User: What does the starting design look like, and how does it sit on its target?

Expert: It is an antibody Fv facing an AP2/ERF domain-containing protein from Bacteroidota, possibly just one domain of it. Nothing here is measured: structures and outcomes alike come from computation.

Target: MEKKGRPATKPPTLKEGFYLEVRSKGSSTGVKIRRDTKAEMEFAVRQYEKSKTVTYLGEVKAGRWVDGKNAGKKT

Starting design: VH: EVQLVESGGGLVQPGGSLRLSCAASGYKVNIYRNHWVRQAPGKGLEWIGGILPPLGVPIFSPKFKGRFTISADTSKNTAYLQMNSLRAEDTAVYYCARRDLSEKKIYWGQGTLVTVSS VL: DIQMTQSPSSLSASVGDRVTITCRASSSSDDSTVHWYQQKPGKAPKLLIYSASNLQSGVPSRFSGSRSGTDFTLTISSLQPEDFATYYCQQEYFPQGSWTFGQGTKVEIK

This is the structural model for those sequences.
């Protein structure tokens, strides 16, 4: 849900949640997948790992990556 | 070079407890499932359970539910197997293995011996 | 999927022989895959074949794997002295993230 108010002077941050990158074999880039909870993301990992390469990007909280590949970075 | 090193094995009396550790080095894997596997002397490989840090709760083979627990500390790149109420039949070499979900590789440690005897 | 039936339990063979080992999964195969390992006494299992048919880096090309439905096969095209070992199949079941090992096949010198 987007915040109400004046346009921000800073770039918008990513929505809070858990992020996974899913990539087909041979592709240099992939699709980002977001889930609300750890349990839903674990289920997504199990589904995609069958045929895809997965990279756990991390959990986003308050505009920051808490864990995963992007841990410590700002969004 | 990726290395998995199990530790914490040794001699323990029946009814005792032991915590095994599996520490990884040279390892920049983003996402992995850690597995524990044991092998009693002269017997085959037996899967105990696994965990997908930091996301999942541990899963277990039906045989091992109750007495064993699995956990991980991602900050130390280490997984643990807590074994309680040990019995003679738990005597085995205990291996950790890691399934790298990004590169689809499986790494194995060299094992740690647990002997449960009076 | 909860069971892997591996056969034979043991076999005797001579250097140069073609050796075939099979594993059968008890359920539908598109949610799982099978890996093959070699193990020598006192050593950790060594991955030979992953995802049914892919040769692991550094493993000799005389090893190959194949799949037909729920049947998985490890083949050694010309047995060498260093191949006398125990071989295991291992199912990886993706919906649970679980593993199941076959009971093993001991390959002995004739």
């Amino acid at each position: 849900m987007e915040k109400k108010g004046r346009p921000a002077t800073k770039p918008p941050t990513l929505k809070e949640g858990f992020y996974l990158e899913v990539r087909s074999k041979g592709s240099s880039t992939g699709v980002k997948i977001r889930r609300d909870t750890k349990a839903e993301m674990e289920f997504a990992v199990r589904q995609y790992e069958k045929s895809k390469t997965v990279t756990y990007l991390g959990e986003v909280k308050a505009g920051r990556w808490v864990d995963g590949k992007n841990a410590g970075k700002k969004t | 070079e990726v290395q998995l090193v199990e530790s914490g094995g040794g001699l323990v009396q029946p009814g005792g407890s032991l915590r095994l550790s599996c520490a990884a080095s040279g390892y920049k894997v983003n996402i992995y499932r850690n597995h524990w596997v044991r092998q009693a002397p002269g017997k085959g490989l037996e899967w105990i359970g696994g965990i997908l840090p930091p996301l999942g709760v541990p899963i277990f083979s039906p045989k091992f539910k109750g007495r064993f627990t699995i956990s991980a500390d991602t900050s130390k790149n280490t997984a643990y197997l807590q074994m309680n109420s040990l019995r003679a039949e738990d005597t085995a070499v205990y291996y950790c293995a890691r399934r790298d979900l990004s590169e689809k590789k499986i790494y194995w440690g060299q094992g740690t011996l647990v002997t449960v005897s009076s | 999927d909860i069971q892997m039936t591996q056969s034979p339990s043991s076999l005797s063979a001579s250097v140069g022989d073609r050796v075939t080992i099979t594993c059968r999964a008890s359920s539908s195969s598109d949610d799982s895959t099978v890996h093959w390992y070699q193990q020598k006494p006192g050593k950790a299992p060594k991955l030979l074949i992953y995802s049914a048919s892919n040769l692991q880096s550094g493993v000799p090309s005389r090893f190959s794997g194949s799949r037909s439905g729920t049947d998985f096969t490890l083949t050694i095209s010309s047995l060498q002295p260093e191949d006398f070992a125990t071989y295991y199949c291992q199912q990886e079941y993706f919906p649970q993230g679980s593993w199941t090992f076959g009971q093993g096949t001991k390959v002995e010198i004739k």

Numbering is sequential along each chain. H: marks the heavy chain and L: the light, while unprefixed residues belong to the target.

The Fv covers a helix, including Lys38 to Lys50, and the neighbouring strand, Thr53 to Tyr56. H:Ile31, H:Leu52 and H:Leu55 lie against the helix, while H:Asn30 and H:Ser102 hydrogen-bond to the strand's backbone. H:Arg33 forms a salt bridge with Glu49, and L:Asp31 with Lys50.

User: What happens with H:Asn30→Trp, H:Gly56→Lys and L:Pro95→Asp?

Expert: Together they are predicted to be very harmful, leaving no reliable pose. In the starting design, H:Asn30 rests on Thr55 and Tyr56 and bonds to the Tyr56 backbone, H:Gly56 grazes Glu42, and the L:Pro95 backbone bonds to Arg46. Tryptophan may be too bulky, and replacing glycine or proline can reshape a loop, but the causes cannot be separated.

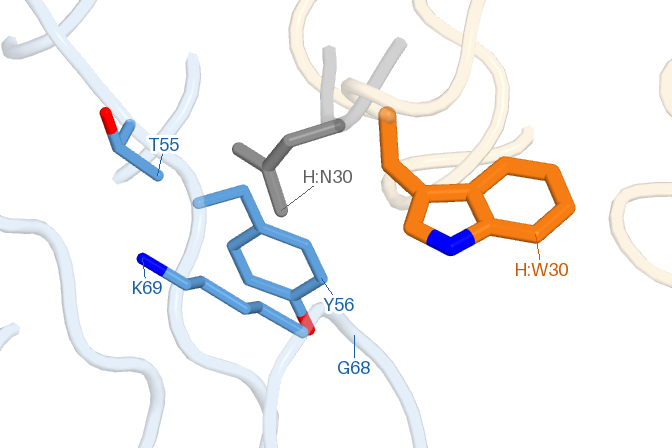
H:Asn30→Trp near Thr55 and Tyr56, with the old side chain gray, the new one orange and target residues blue. The close-ups each come from a single predicted structure, whose polar contacts are dashed; only those that persist from model to model count as bonds in the text.

User: And H:Ile31→Thr with L:Phe94→Leu?

Expert: This design underperforms badly in silico and cannot be placed with confidence. H:Ile31 normally fills a hydrophobic patch formed by Val45, Val54 and Tyr56, and L:Phe94 in CDR-L3 lies across Glu49 and Lys50. Both replacements are smaller, so lost packing is a plausible explanation.

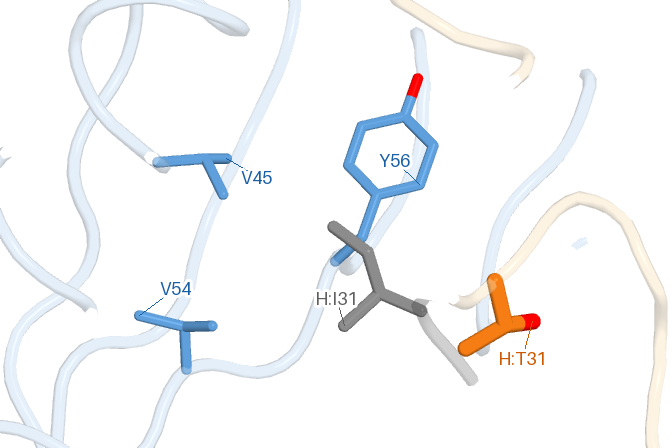
H:Ile31→Thr, overlaid on the earlier pose, with Val45, Val54 and Tyr56.

User: How do H:Pro54→Val and L:Asp30→Ser fare?

Expert: The pair is predicted to be helpful and gives the best design so far. In CDR-H2, valine keeps proline's contact with Tyr56 but loses its backbone hydrogen bond to Lys38. L:Ser30 only brushes Lys50, as the aspartate does. Elsewhere, H:Arg33 gains a salt bridge to Glu42, so a shift in fit may matter more than either side chain. Both edits carry forward.

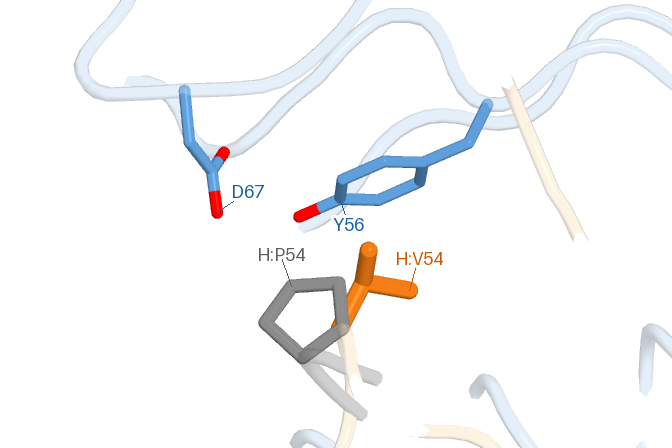
H:Pro54→Val beside Tyr56 and Asp67.

User: What about H:Leu55→Met and L:Asp31→Gln?

Expert: They are predicted to be strongly harmful, and no convincing complex emerges. H:Leu55 nestles among Lys38, Met41, Glu42 and Tyr56, where helix meets strand, and a more flexible methionine might fill that space less well. L:Asp31 now only skims Lys50, which makes position 55 the likelier cause, though that is an inference.

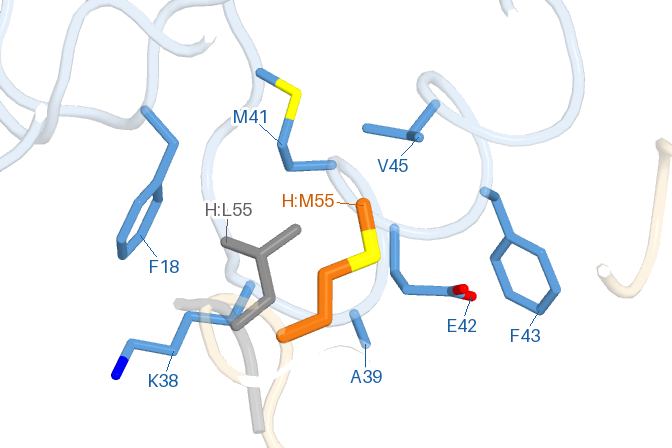
H:Leu55→Met, overlaid on the earlier pose, near Lys38, Met41 and Glu42.

User: Suppose H:Leu55→Phe comes with H:Leu101→Asn.

Expert: That design falls far short of the best so far in silico, with no dependable pose. One edit puts a ring into the space between helix and strand. The other removes the hydrophobic side chain that CDR-H3 lays against Glu49. Either could be responsible.

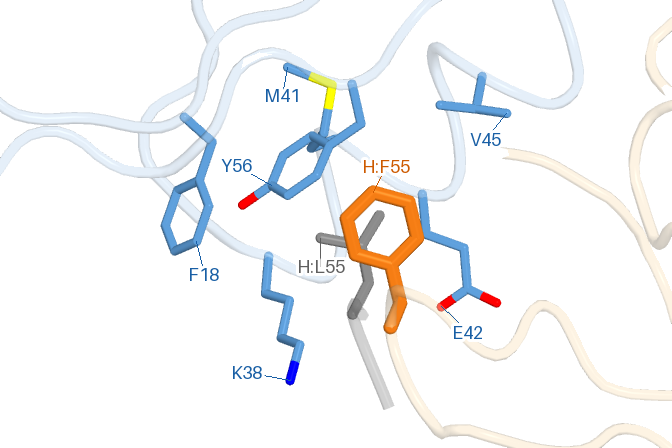
H:Leu55→Phe among Lys38, Met41, Glu42 and Tyr56.

User: What does H:Ser102→Asn do?

Expert: It outperforms the best design so far in silico and is kept. Like serine, asparagine hydrogen-bonds to the Val54 backbone, but it also packs against Thr53 and Val54. Its extra length seems to add contact while still supplying the polar partner an exposed strand backbone needs. H:Val57 also settles against Lys38 and H:Leu101 against Val54, while H:Ile31 loses Tyr56.

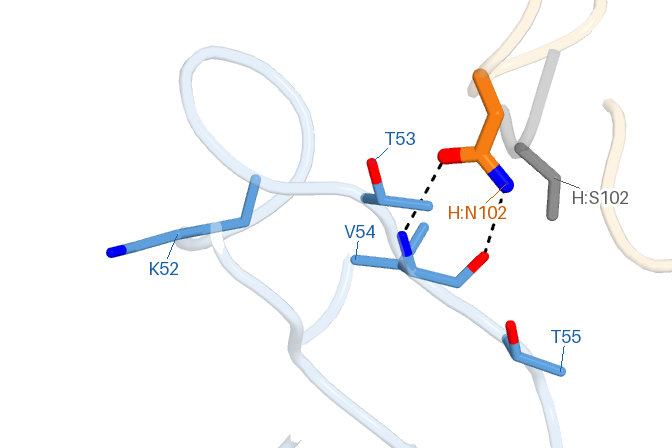
H:Ser102→Asn alongside Lys52, Thr53, Val54 and Thr55.

User: And L:Pro95→Leu?

Expert: This single edit is predicted to be very harmful. Leucine keeps the backbone bond to Arg46 and even adds contacts with Phe43 and Gln47, but H:Leu52 and H:Val57 both come away from Glu42. Proline may hold CDR-L3 in a shape that lets the heavy chain seat properly. A local gain in contacts need not improve the whole interface.

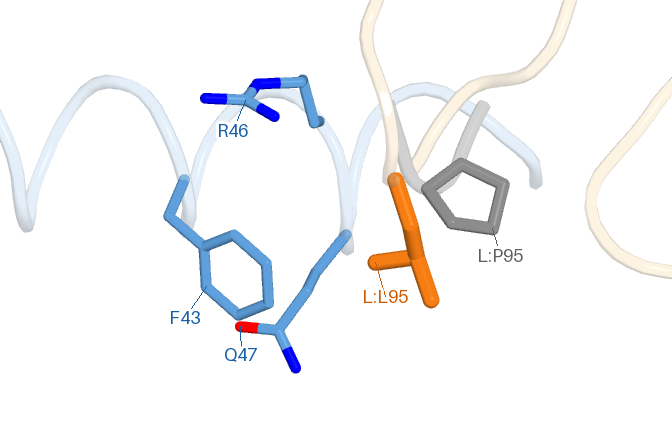
L:Pro95→Leu near Phe43, Arg46 and Gln47.

User: What comes of H:Val54→Ile, L:Ser32→Gly and L:Phe94→Leu?

Expert: The design underperforms by a wide margin in silico. H:Ile54 still meets Tyr56, but L:Leu94 hardly reaches Glu49 and no longer covers Lys50, and L:Gly32 gives up serine's faint contact with Lys50. A backbone bond from L:Ser30 to Lys50 disappears too, as does H:Leu101's contact with Val54. H:Lys104 gains a salt bridge to Glu49, and L:Glu92 moves away from that like charge, yet these seem not to compensate for a looser hold on the helix end.

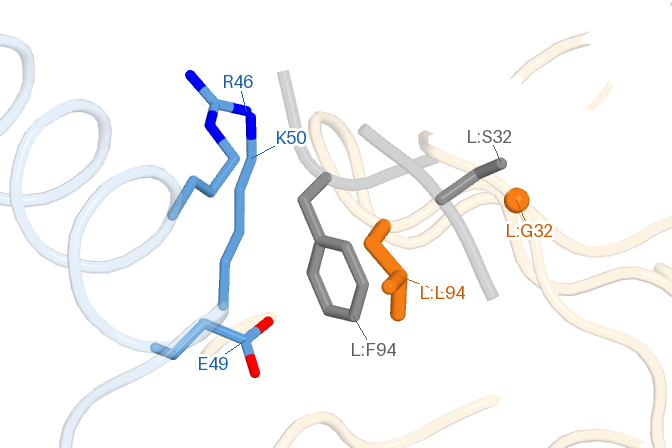
L:Phe94→Leu and L:Ser32→Gly with Arg46, Glu49 and Lys50.

User: How about H:Asn102→Tyr with L:Ser29→Arg?

Expert: A large setback: the pair is predicted to be harmful enough that the pose becomes uncertain. Tyrosine probably cannot reproduce asparagine's short reach to the Val54 backbone. Arginine, replacing a serine that grazes Lys50, may also bring two positive charges together.

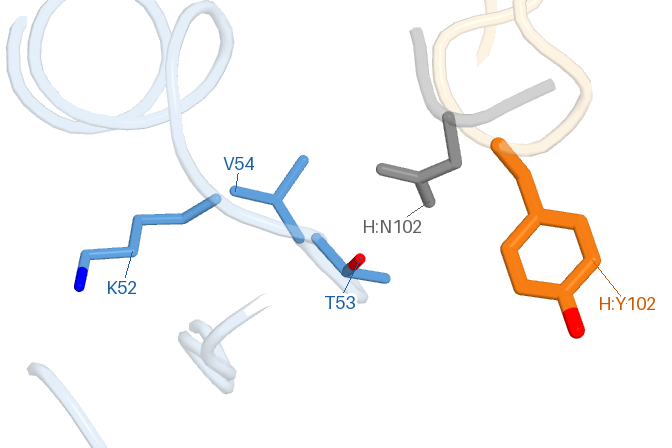
H:Asn102→Tyr, overlaid on the earlier pose, with Lys52, Thr53 and Val54.

User: What of H:Asn34→Ile, L:Ala52→Val and L:Gly97→Ala?

Expert: They are predicted to be helpful, and all three enter the best design so far. L:Ala97 packs against Arg46, which glycine only brushes, and its methyl group may also steady CDR-L3. H:34 and L:52 have no lasting target contact before or after, so any effect there is presumably indirect. The new contact is suggestive but does not establish which edit matters.

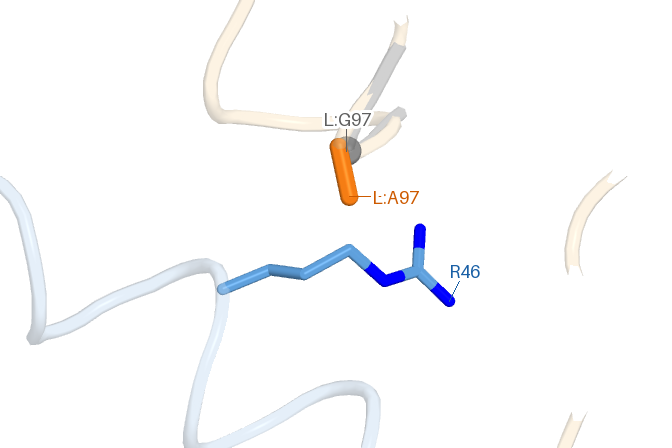
L:Gly97→Ala next to Arg46.

User: And H:Asn30→Asp, H:Leu55→Phe and L:Ala97→Ser?

Expert: This combination underperforms in silico. H:Asp30 loses the contacts with Thr55 and Tyr56, including the backbone bond, perhaps because aspartate lacks asparagine's hydrogen-bond donor. L:Ser97 only grazes Glu42, Arg46 and Glu49, and H:Val57 shifts from Lys38 to Ala39. H:Phe55 retains leucine's partners, so a ring can fit there, although that shows no benefit.

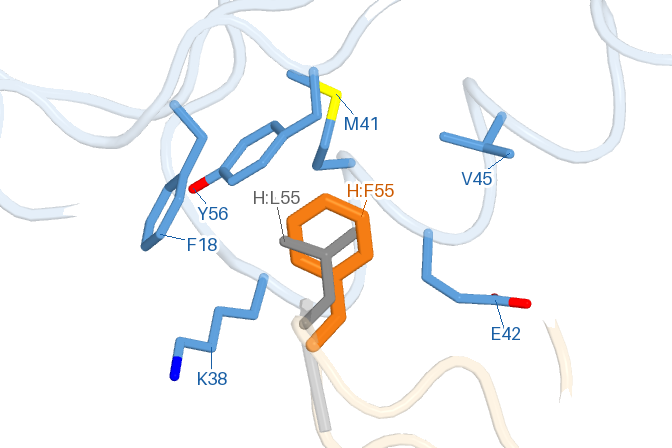
H:Leu55→Phe with Phe18, Lys38, Met41, Glu42, Val45 and Tyr56.

User: What happens with H:Leu101→Ser, L:Ser32→Gly and L:Phe94→Glu?

Expert: The set is predicted to be harmful. H:Ser101 trades packing on Glu49 for a hydrogen bond to it, while L:Glu94 touches Lys50 but leaves Glu49. L:Gly32 again has no stable contact, and the bond from L:Ser30 to Lys50 again vanishes. L:Glu92 also moves away from Glu49. These long charged target side chains have nonpolar stems, and covering them may be worth more than offering polar partners.

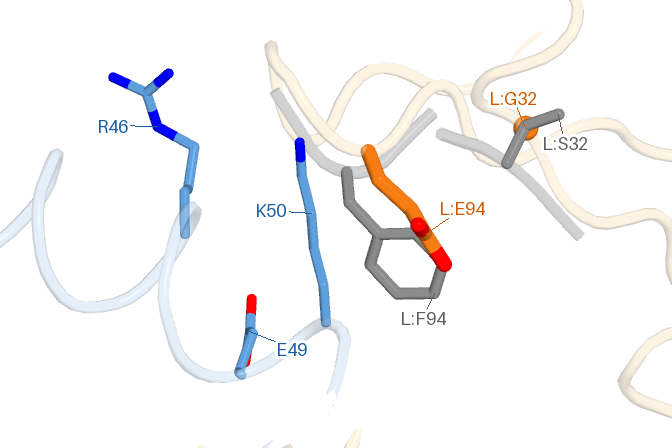
L:Phe94→Glu and L:Ser32→Gly near Arg46, Glu49 and Lys50.

User: How do H:Leu101→Ile and L:Gln96→Arg compare?

Expert: They are predicted to be harmless, but bring no gain and are not kept. Isoleucine lies against Glu49 as leucine does, consistent with the site accepting similar hydrophobic shapes. L:96 stays at the fringe of Arg46 with either side chain. H:Ile31 loses contact with Val54 at no evident net cost.

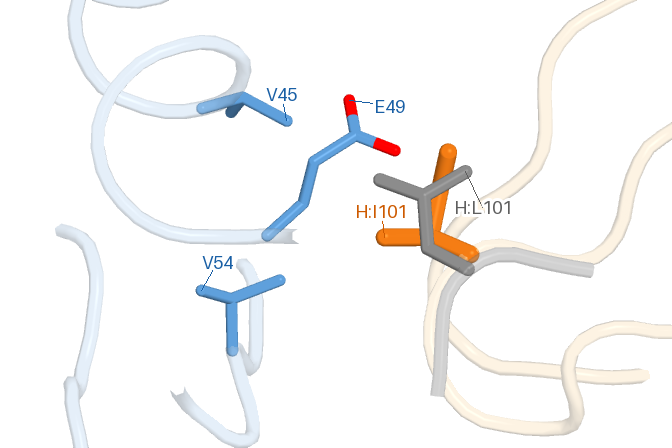
H:Leu101→Ile with Val45, Glu49 and Val54.

User: What about H:Val54→Phe, H:Leu55→Phe and H:Asn102→Trp?

Expert: In silico this design underperforms severely, with no trustworthy placement. Adjacent rings may crowd the region around Tyr56, and tryptophan replaces the small amide that bonds to the Val54 backbone. Since H:Phe55 fits in another design, the other edits or their combined bulk are more suspect.

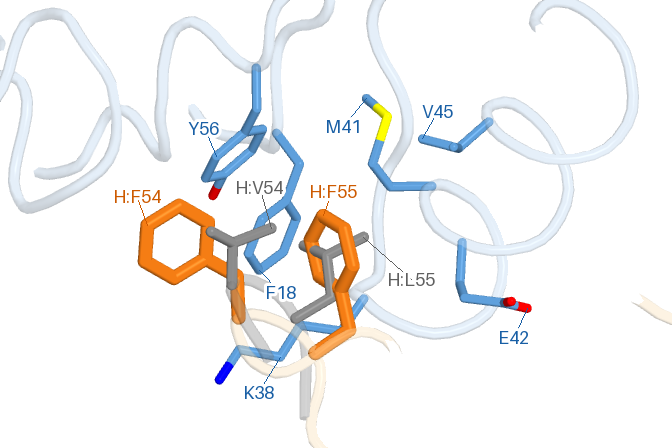
H:Leu55→Phe and H:Val54→Phe near Lys38, Met41, Glu42 and Tyr56.

User: And L:Asp31→Tyr?

Expert: It is predicted to be harmless, leaving the best design so far unchanged. Both residues merely skim Lys50. The starting design's salt bridge is already absent, so this CDR-L1 position apparently no longer needs a negative charge.

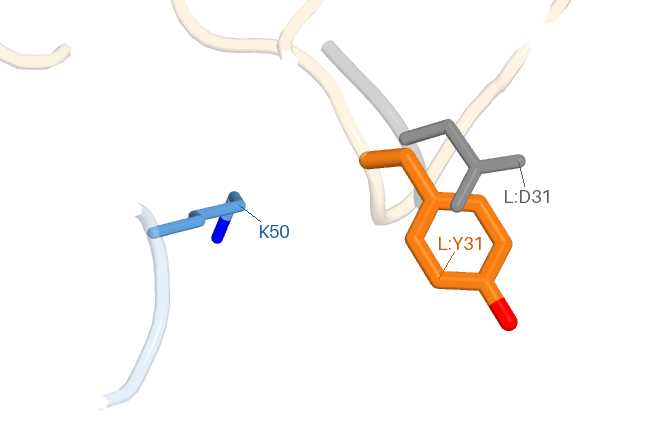
L:Asp31→Tyr beside Lys50.

User: Which design comes out best overall?

Expert: The one carrying H:Asn34→Ile, H:Pro54→Val, H:Ser102→Asn, L:Asp30→Ser, L:Ala52→Val and L:Gly97→Ala. It greatly outperforms the start in silico, and its interface is predicted with confidence.

Final design: VH: EVQLVESGGGLVQPGGSLRLSCAASGYKVNIYRIHWVRQAPGKGLEWIGGILPVLGVPIFSPKFKGRFTISADTSKNTAYLQMNSLRAEDTAVYYCARRDLNEKKIYWGQGTLVTVSS VL: DIQMTQSPSSLSASVGDRVTITCRASSSSSDSTVHWYQQKPGKAPKLLIYSVSNLQSGVPSRFSGSRSGTDFTLTISSLQPEDFATYYCQQEYFPQASWTFGQGTKVEIK

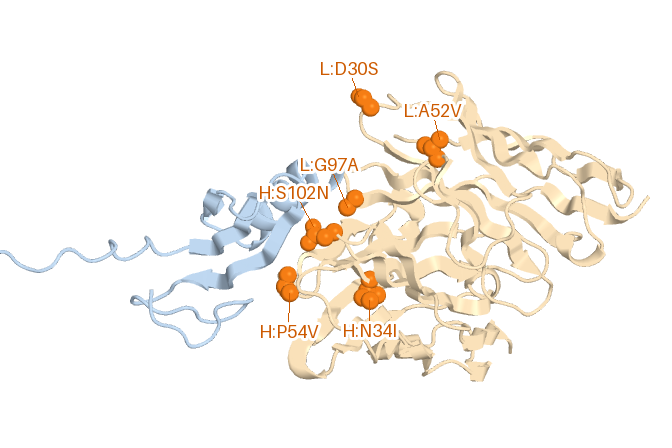
The whole final complex, with the target pale blue, the binder pale orange and side chains that differ from the start as orange spheres.

User: So what does this target want from a binder?

Expert: Along the strand, the predictions favor compact side chains that hydrogen-bond to its backbone: asparagine at H:30 for Tyr56 and at H:102 for Val54. The latter is the only gain traced to a single edit.

Around Val45, Met41 and Tyr56, they favor medium-sized aliphatic residues: H:Ile31, H:Leu52, H:Val54 and H:Leu55. Near the helix end, they favor nonpolar cover for charged side chains, with leucine or isoleucine at H:101 against Glu49, L:Phe94 across Glu49 and Lys50, and L:Ala97 against Arg46. H:Arg33 and H:Lys104 supply polar contacts to Glu49, though neither is varied here. L:Pro95 is best retained, while L:31 and L:96 appear tolerant.

The predictions argue against large aromatics at H:30 or H:102, smaller or polar replacements at H:31, H:101 or L:94, and glycine at L:32. Those cautions come from combined edits, so they are less certain than the case for keeping L:Pro95.